# Tuning a minibinder against an AraC family regulator

A glutamate sits on one of the target's strands, a negative charge at a site rich in aromatic and aliphatic side chains. The target is an AraC family transcriptional regulator from Solirubrobacterales, possibly just one domain of it, and the binder is a 64-residue miniprotein. Nothing here is measured: all structures and effects on binding are a model's predictions.

Target sequence: MTDFEIRTIAARPAVVSHHATDLAGFARVVDRGFPALYDRLGELRVGPAGPPFIRYLELGDPLRVQLGVPVAAVADDDGQGADVLPGGRAAIARHVGAYDGLEAAGRALHAWVLQRGETPAGSFWESYVTDPGEEPDPARRVTEIVIPLR

Starting binder: EKSPEEYVDIAVEKARERGYTLTDKDREQLLRFFEENGDSAYIVPLIYEDEDGNRQLMRLEIDR

Here is the predicted structure of the unmutated complex.
Amino acid sequence: MTDFEIRTIAARPAVVSHHATDLAGFARVVDRGFPALYDRLGELRVGPAGPPFIRYLELGDPLRVQLGVPVAAVADDDGQGADVLPGGRAAIARHVGAYDGLEAAGRALHAWVLQRGETPAGSFWESYVTDPGEEPDPARRVTEIVIPLR
Amino acid sequence: EKSPEEYVDIAVEKARERGYTLTDKDREQLLRFFEENGDSAYIVPLIYEDEDGNRQLMRLEIDR
Repeated sequence: MTDFEIRTIAARPAVVSHHATDLAGFARVVDRGFPALYDRLGELRVGPAGPPFIRYLELGDPLRVQLGVPVAAVADDDGQGADVLPGGRAAIARHVGAYDGLEAAGRALHAWVLQRGETPAGSFWESYVTDPGEEPDPARRVTEIVIPLR
Repeated sequence: EKSPEEYVDIAVEKARERGYTLTDKDREQLLRFFEENGDSAYIVPLIYEDEDGNRQLMRLEIDR
């Protein structure tokens, strides 16, 4: 029951951190990385402007990801990791349910993209619309999967 | 309460329920995952290559 759509989305400024890790270390990257990002938002005096995300740059060994929090604007950086989620055409799925369903939802979105004659750009991200700490029921979690298109 | 190997056995079963048979490499990586993450992780990541050659990130939710 996951809805798929293609939209033109805006590029979004974000405060990000970059990680390369094996699978055994991935949980620590997430568990430590997001609190560190929110601490950094406080240091920069900016507030979140959307749900946190993980952008998957390479699914391999190592796993290469960006953890990020969208912000309305980033004060000019001095070479730091102020970054922008890419804008443009994207395929989007809203997944409602536990995270163990995300792989199937992402595969279905990817197949749907190909069936429509579109070409994925390479990376993709997951936005964690519901906070697991505020919504403890896995069946009620909402995750948005975004596949940028060429 | 459970040993890392017992958790690996649970993960094997959950993966098979989803149509994926763990390789020996997967089992080694999972054993290390449970040894390193003990009581702090119940979402277990796996990366596999599907029939089209695309890498996928599977997540298995396991009650610790």

Each candidate is built on and compared with the template, the best design so far.

## The binder's helices and neighboring strands

The first candidate combines R32K, E36F, A41S and R55K. Binder Arg32 and Glu36 form salt bridges with target Asp22 and Arg28, Ala41 has no steady partner, and Arg55 hydrogen-bonds to the backbone of target Leu59.

Predicted binding is improved, and this becomes the template. Lys32 keeps its salt bridge, Phe36 covers target Ala24, Gly25 and Arg28, Ser41 grazes Ala27, and Lys55 rests on Leu59. Covering small helix residues may be worth more than an exposed ion pair, though no edit is isolated.

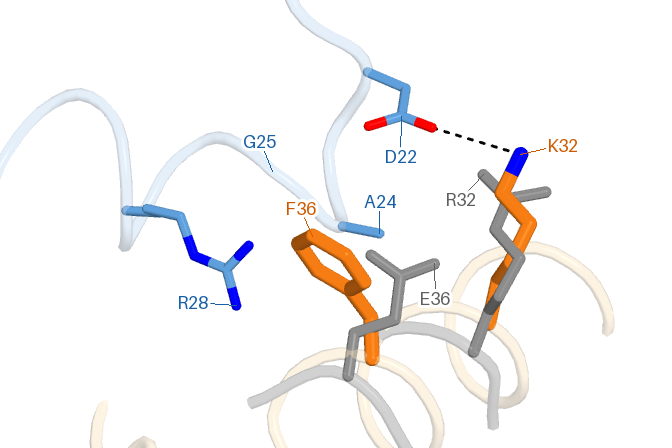
E36F and R32K near target Asp22, Ala24, Gly25 and Arg28, with old side chains gray, new ones orange and target residues blue. These views use one predicted model apiece and draw its polar contacts as dashes; the text goes by what most predictions agree on, which may be fewer bonds.

Next come R18L and L46I. Binder Arg18 pairs with target Glu103 and hydrogen-bonds to the Asp100 backbone, while Leu46 only brushes target Leu23.

The pair is predicted to boost binding and is carried forward. Leu18 lies against Asp100, Ile46 still brushes Leu23, and binder Phe33 gains contact with target Ala27. The lost salt bridge seems dispensable, perhaps because water competes for surface charges.

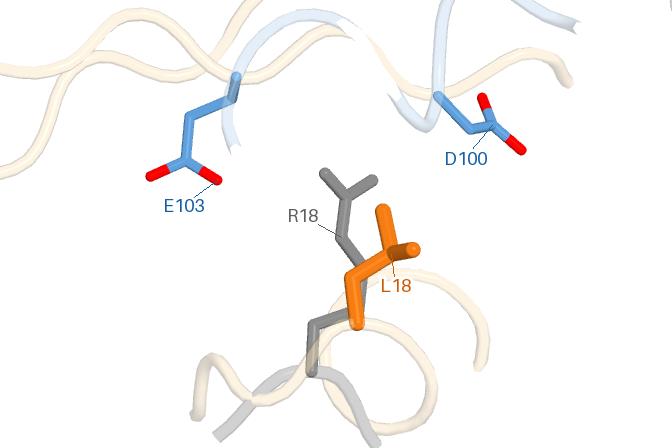
R18L beside target Asp100 and Glu103.

F33E, I46F, Q56L and R59I follow. Binder Phe33 covers target Ala24 and Ala27, Ile46 skims Leu23, and Gln56 touches Arg107. Binder Arg59 pairs with the strand glutamate, target Glu126, hydrogen-bonds to Tyr56 and lies along Tyr99 and Leu102.

Predicted binding is far weaker, and the model cannot place the binder reliably. Putting a charge on a nonpolar patch and removing Glu126's partner are both plausible causes.

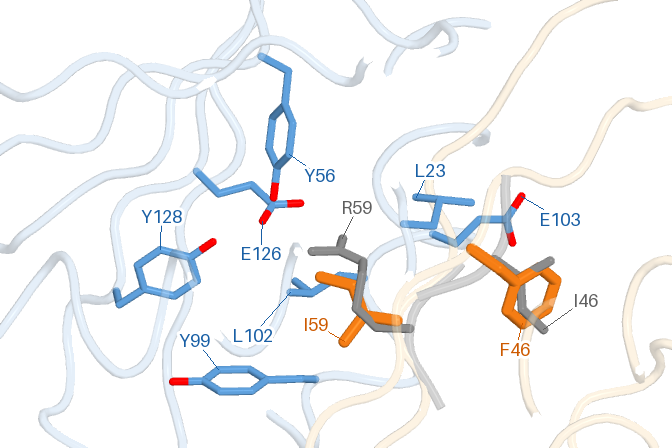
R59I and I46F with target Leu23, Tyr56, Tyr99, Leu102 and Glu126.

Another candidate carries F36M and Q56S, replacing the binder's ring on target Ala24 and its glutamine against target Arg107.

Predicted binding is essentially unchanged, so the template stays. Met36 covers Ala24 and Gly25, and Ser56 hydrogen-bonds to target Glu103 as binder Tyr48 lets go of it. These look like even trades.

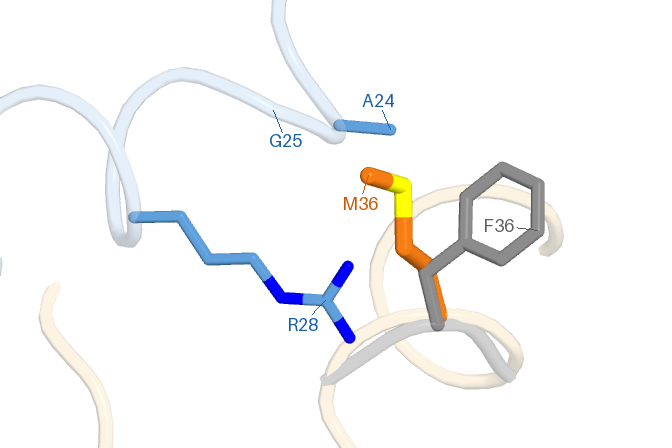
F36M near target Ala24, Gly25 and Arg28.

## The binder's second strand

R59Y alone replaces the binder arginine that reaches target Tyr56 and Glu126.

The result is a much poorer predicted binder. Tyr59 keeps the hydrogen bond to Tyr56, touches target Tyr99 and Leu102, and adds Phe26, but the salt bridge is gone. The likely lesson is that a carboxylate in such nonpolar surroundings needs a positive partner, and extra packing cannot substitute.

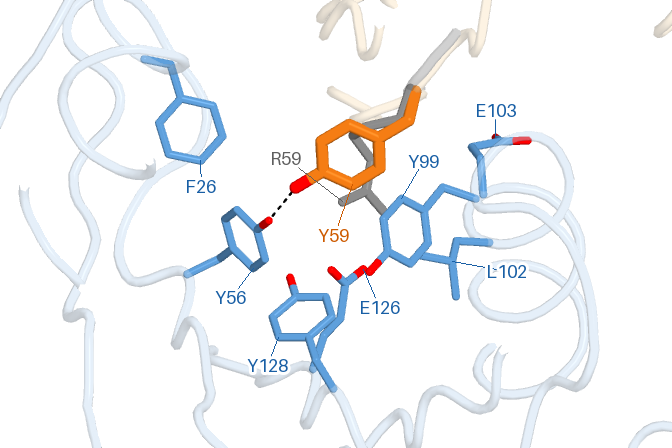
R59Y among target Phe26, Tyr56, Tyr99, Leu102 and Glu126.

F36E, R59F, E61V and D63E arrive together. Binder Phe36 covers target Ala24, Arg59 pairs with Glu126, Glu61 engages the Tyr99 backbone and Arg141, and Asp63 has no steady contact.

This candidate is predicted to bind far worse, with no trustworthy placement. Losing Arg59 could be enough, though the other edits may contribute.

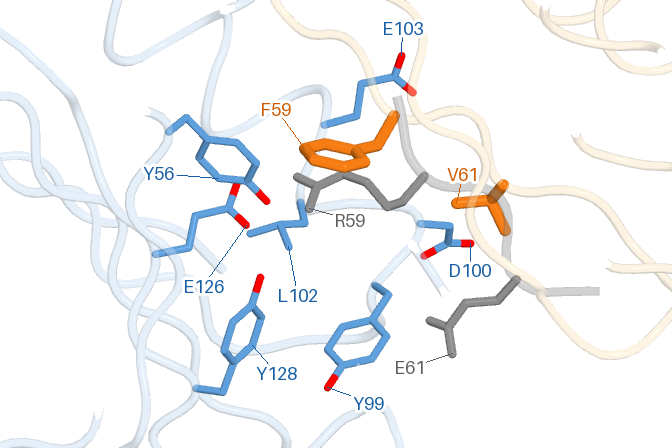
R59F and E61V near target Tyr56, Tyr99, Asp100 and Glu126.

Q56R and M58Q alter binder residues that touch target Arg107 and Glu103, respectively.

Predicted binding is sharply reduced. Arg56 gains a salt bridge to Glu103 but sits close to the like charge of Arg107, while Gln58 still touches Glu103 and binder Arg59 loses contact with target Tyr99. Repulsion, or the loss of methionine's nonpolar surface, may outweigh the new ion pair.

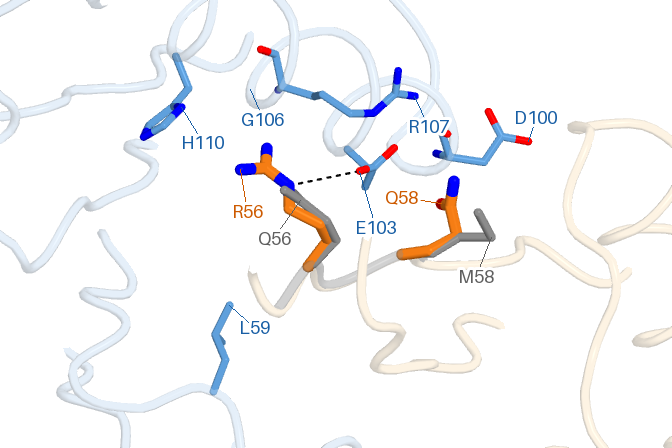
Q56R and M58Q beside target Glu103 and Arg107.

The next set is Q29E, I43R, Q56S and E61Y. Binder Gln29 touches target Leu23, Ile43 rests on Tyr99, Gln56 meets Arg107, and Glu61 pairs with Arg141.

It is predicted to diminish binding greatly, and no dependable complex emerges. New charges at nonpolar contacts, or a bulky ring at binder position 61, could be responsible.

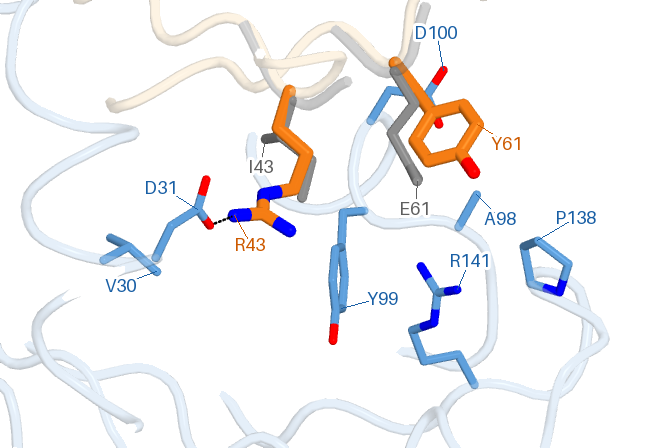
E61Y and I43R near target Tyr99, Asp100 and Arg141.

Then come L22V, Y48F, Q56R and L57F. Binder Leu22 has no lasting contact, Tyr48 hydrogen-bonds to target Glu103 and Arg107, Gln56 touches Arg107, and Leu57 lies on Tyr56 and Leu59.

Predicted binding is weaker. Phe57 additionally reaches target Phe26 and Leu63, but Phe48 loses its partners, Val22 finds none, and Arg56 again adjoins Arg107. That repulsion is a suspect shared with the earlier Q56R candidate.

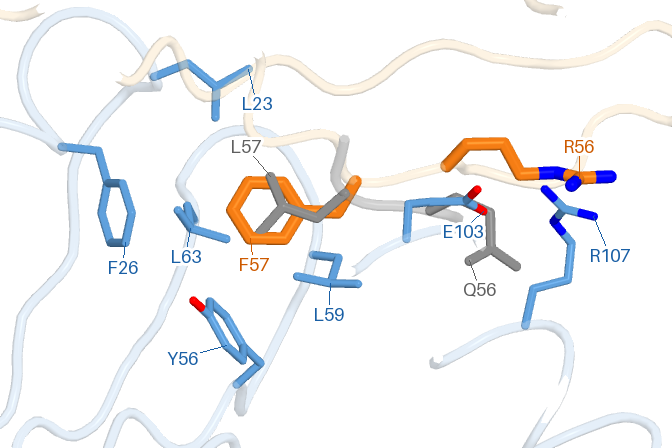
L57F and Q56R with target Phe26, Tyr56, Leu59, Leu63, Glu103 and Arg107.

E61G removes a binder side chain that hydrogen-bonds to the target Tyr99 backbone and pairs with Arg141, while lying near the negative Asp100.

Predicted binding is stronger, making this the template. Gly61 only grazes Tyr99 and Asp100, and the binder shifts: its Lys25 pairs with target Asp61 and its Gln29 meets Asp22, while several contacts with Ala24 disappear. Relief of repulsion and room to settle probably both help.

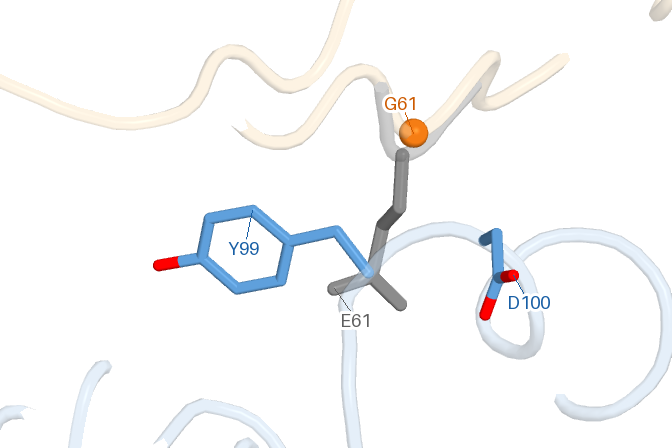
E61G beside target Tyr99 and Asp100, with the old binder laid onto the new pose.

## The binder's central loop, first strand and flanks

F36Y is paired with Y48L. After the shift, binder Phe36 lies on target Ala27, Arg28 and Asp31, and Tyr48 hardly reaches Arg107.

This is a better predicted binder and takes over as template. Tyr36 hydrogen-bonds to Asp31, Leu48 has no steady contact, and binder Ser41 gains a hydrogen bond to target Arg141. A hydroxyl suits a ring that ends beside a carboxylate, although Y48L may share the credit.

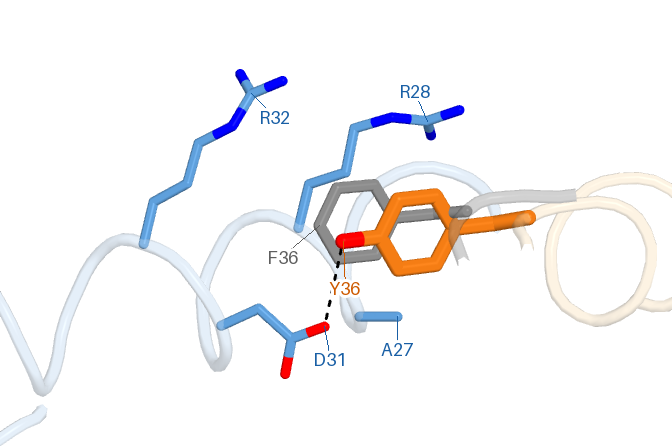
F36Y with target Ala27, Arg28 and Asp31.

P45F changes the binder proline nestled among target Leu23, Phe26, Tyr56 and Leu63.

Predicted binding is drastically reduced, and the binder's position becomes uncertain. The pocket is hydrophobic but probably too tight for a phenyl ring, and proline may also help shape the strand.

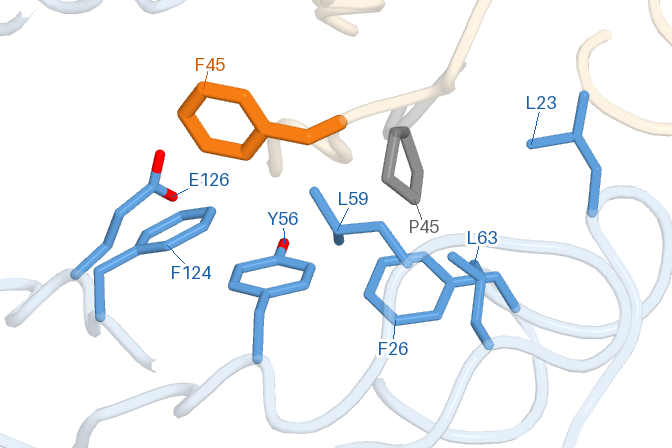
P45F among target Leu23, Phe26, Tyr56 and Leu63.

Y36V, S40D, G61E and R64L come next. Binder Tyr36 and Ser40 hydrogen-bond to target Asp31, Gly61 skims Tyr99 and Asp100, and Arg64 brushes Arg141.

The candidate is predicted to bind much worse. The binder shifts again, with Val36 on target Ala24 and Glu61 back with Tyr99 and Arg141, while Asp40 and Leu64 lack partners. Losing the hydrogen bonds to Asp31 and undoing E61G likely both cost something.

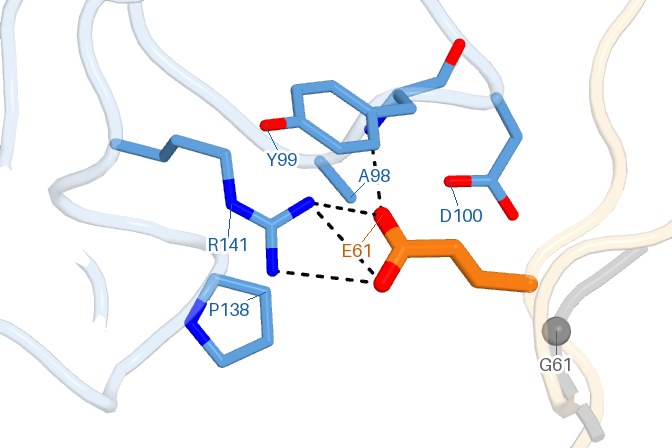
G61E near target Tyr99, Asp100 and Arg141, with the old binder laid onto the new pose.

Y42R replaces a binder tyrosine that lies against target Ala27 and hydrogen-bonds to Asp31.

The edit is predicted to diminish binding. Arg42 still touches Ala27 and forms a salt bridge with Asp31, but binder Asp63 loses target Pro138. A rigid ring with a hydroxyl seems to suit this surface better than a flexible charge.

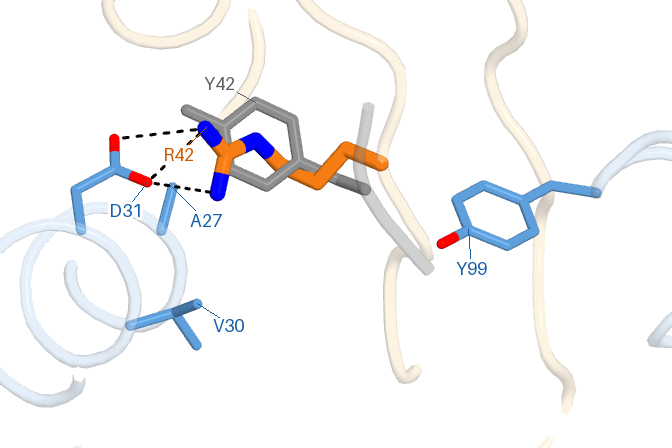
Y42R near target Ala27 and Asp31.

F33Y, Y36H, K55F and G61L are made together. Binder Phe33 touches target Phe26 and Ala27, Tyr36 bonds to Asp31, Lys55 lies over Leu59 and Gly60, and Gly61 sits by Tyr99.

Predicted binding is far weaker, with no credible arrangement of the chains. A buried hydroxyl at binder position 33 or renewed bulk at 61 might explain it.

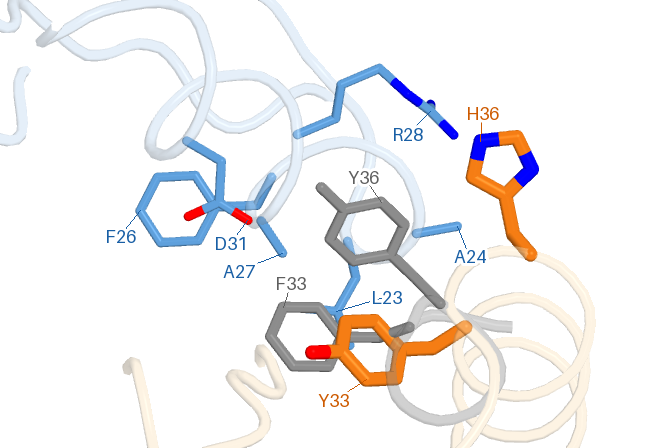
F33Y and Y36H near target Phe26, Ala27, Arg28 and Asp31.

L18I reshapes the binder leucine that now leans on target Arg107.

Predicted binding is about the same, and the edit is not kept. Ile18 makes the same contact, suggesting that either branched shape serves.

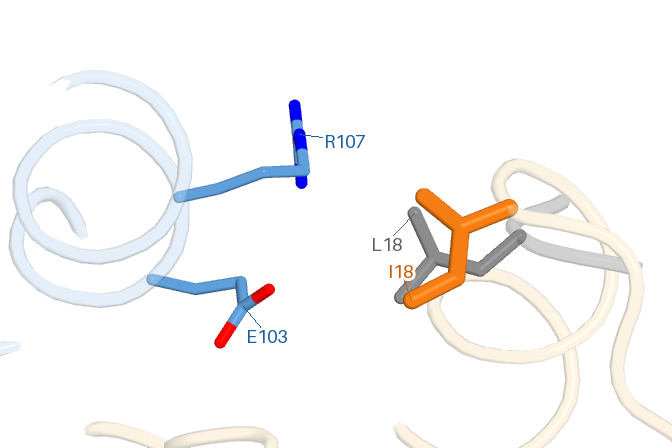
L18I beside target Glu103 and Arg107.

## The assembled interface

The best design is the template established by F36Y and Y48L. It differs from the start by R18L, R32K, E36Y, A41S, L46I, Y48L, R55K and E61G, and is predicted to bind far better, with a confidently modelled interface.

Final binder: EKSPEEYVDIAVEKARELGYTLTDKDREQLLKFFEYNGDSSYIVPIILEDEDGNKQLMRLGIDR

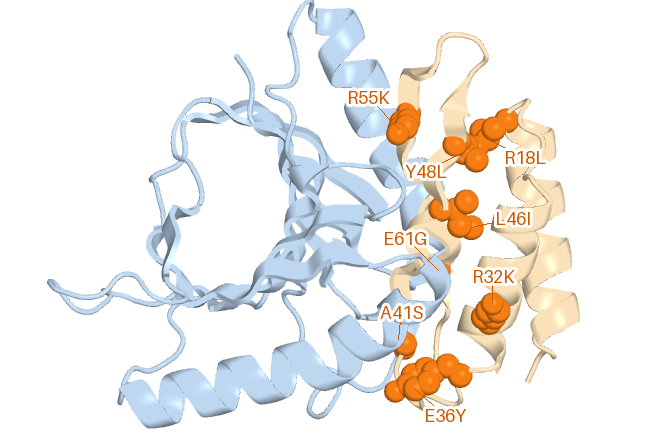
The final complex, with the target pale blue, the binder pale orange and side chains that differ from the start as orange spheres.

The predictions favor a binder with Arg59 answering target Glu126, and a compact Pro45 against target Leu23, Phe26, Tyr56 and Leu63. They favor tyrosines at binder positions 36 and 42, covering target Ala27 and hydrogen-bonding to Asp31, and glycine at 61 beside target Tyr99 and Asp100. Binder Phe33 and Ile43 supply nonpolar contacts, though neither is tested alone, and position 18 accepts leucine or isoleucine.

The predictions disfavor removing the binder's charge at 59, crowding 45 or exchanging the ring at 42 for arginine. Combined edits also caution against arginine at 56, near target Arg107, and against restoring a large side chain at 61.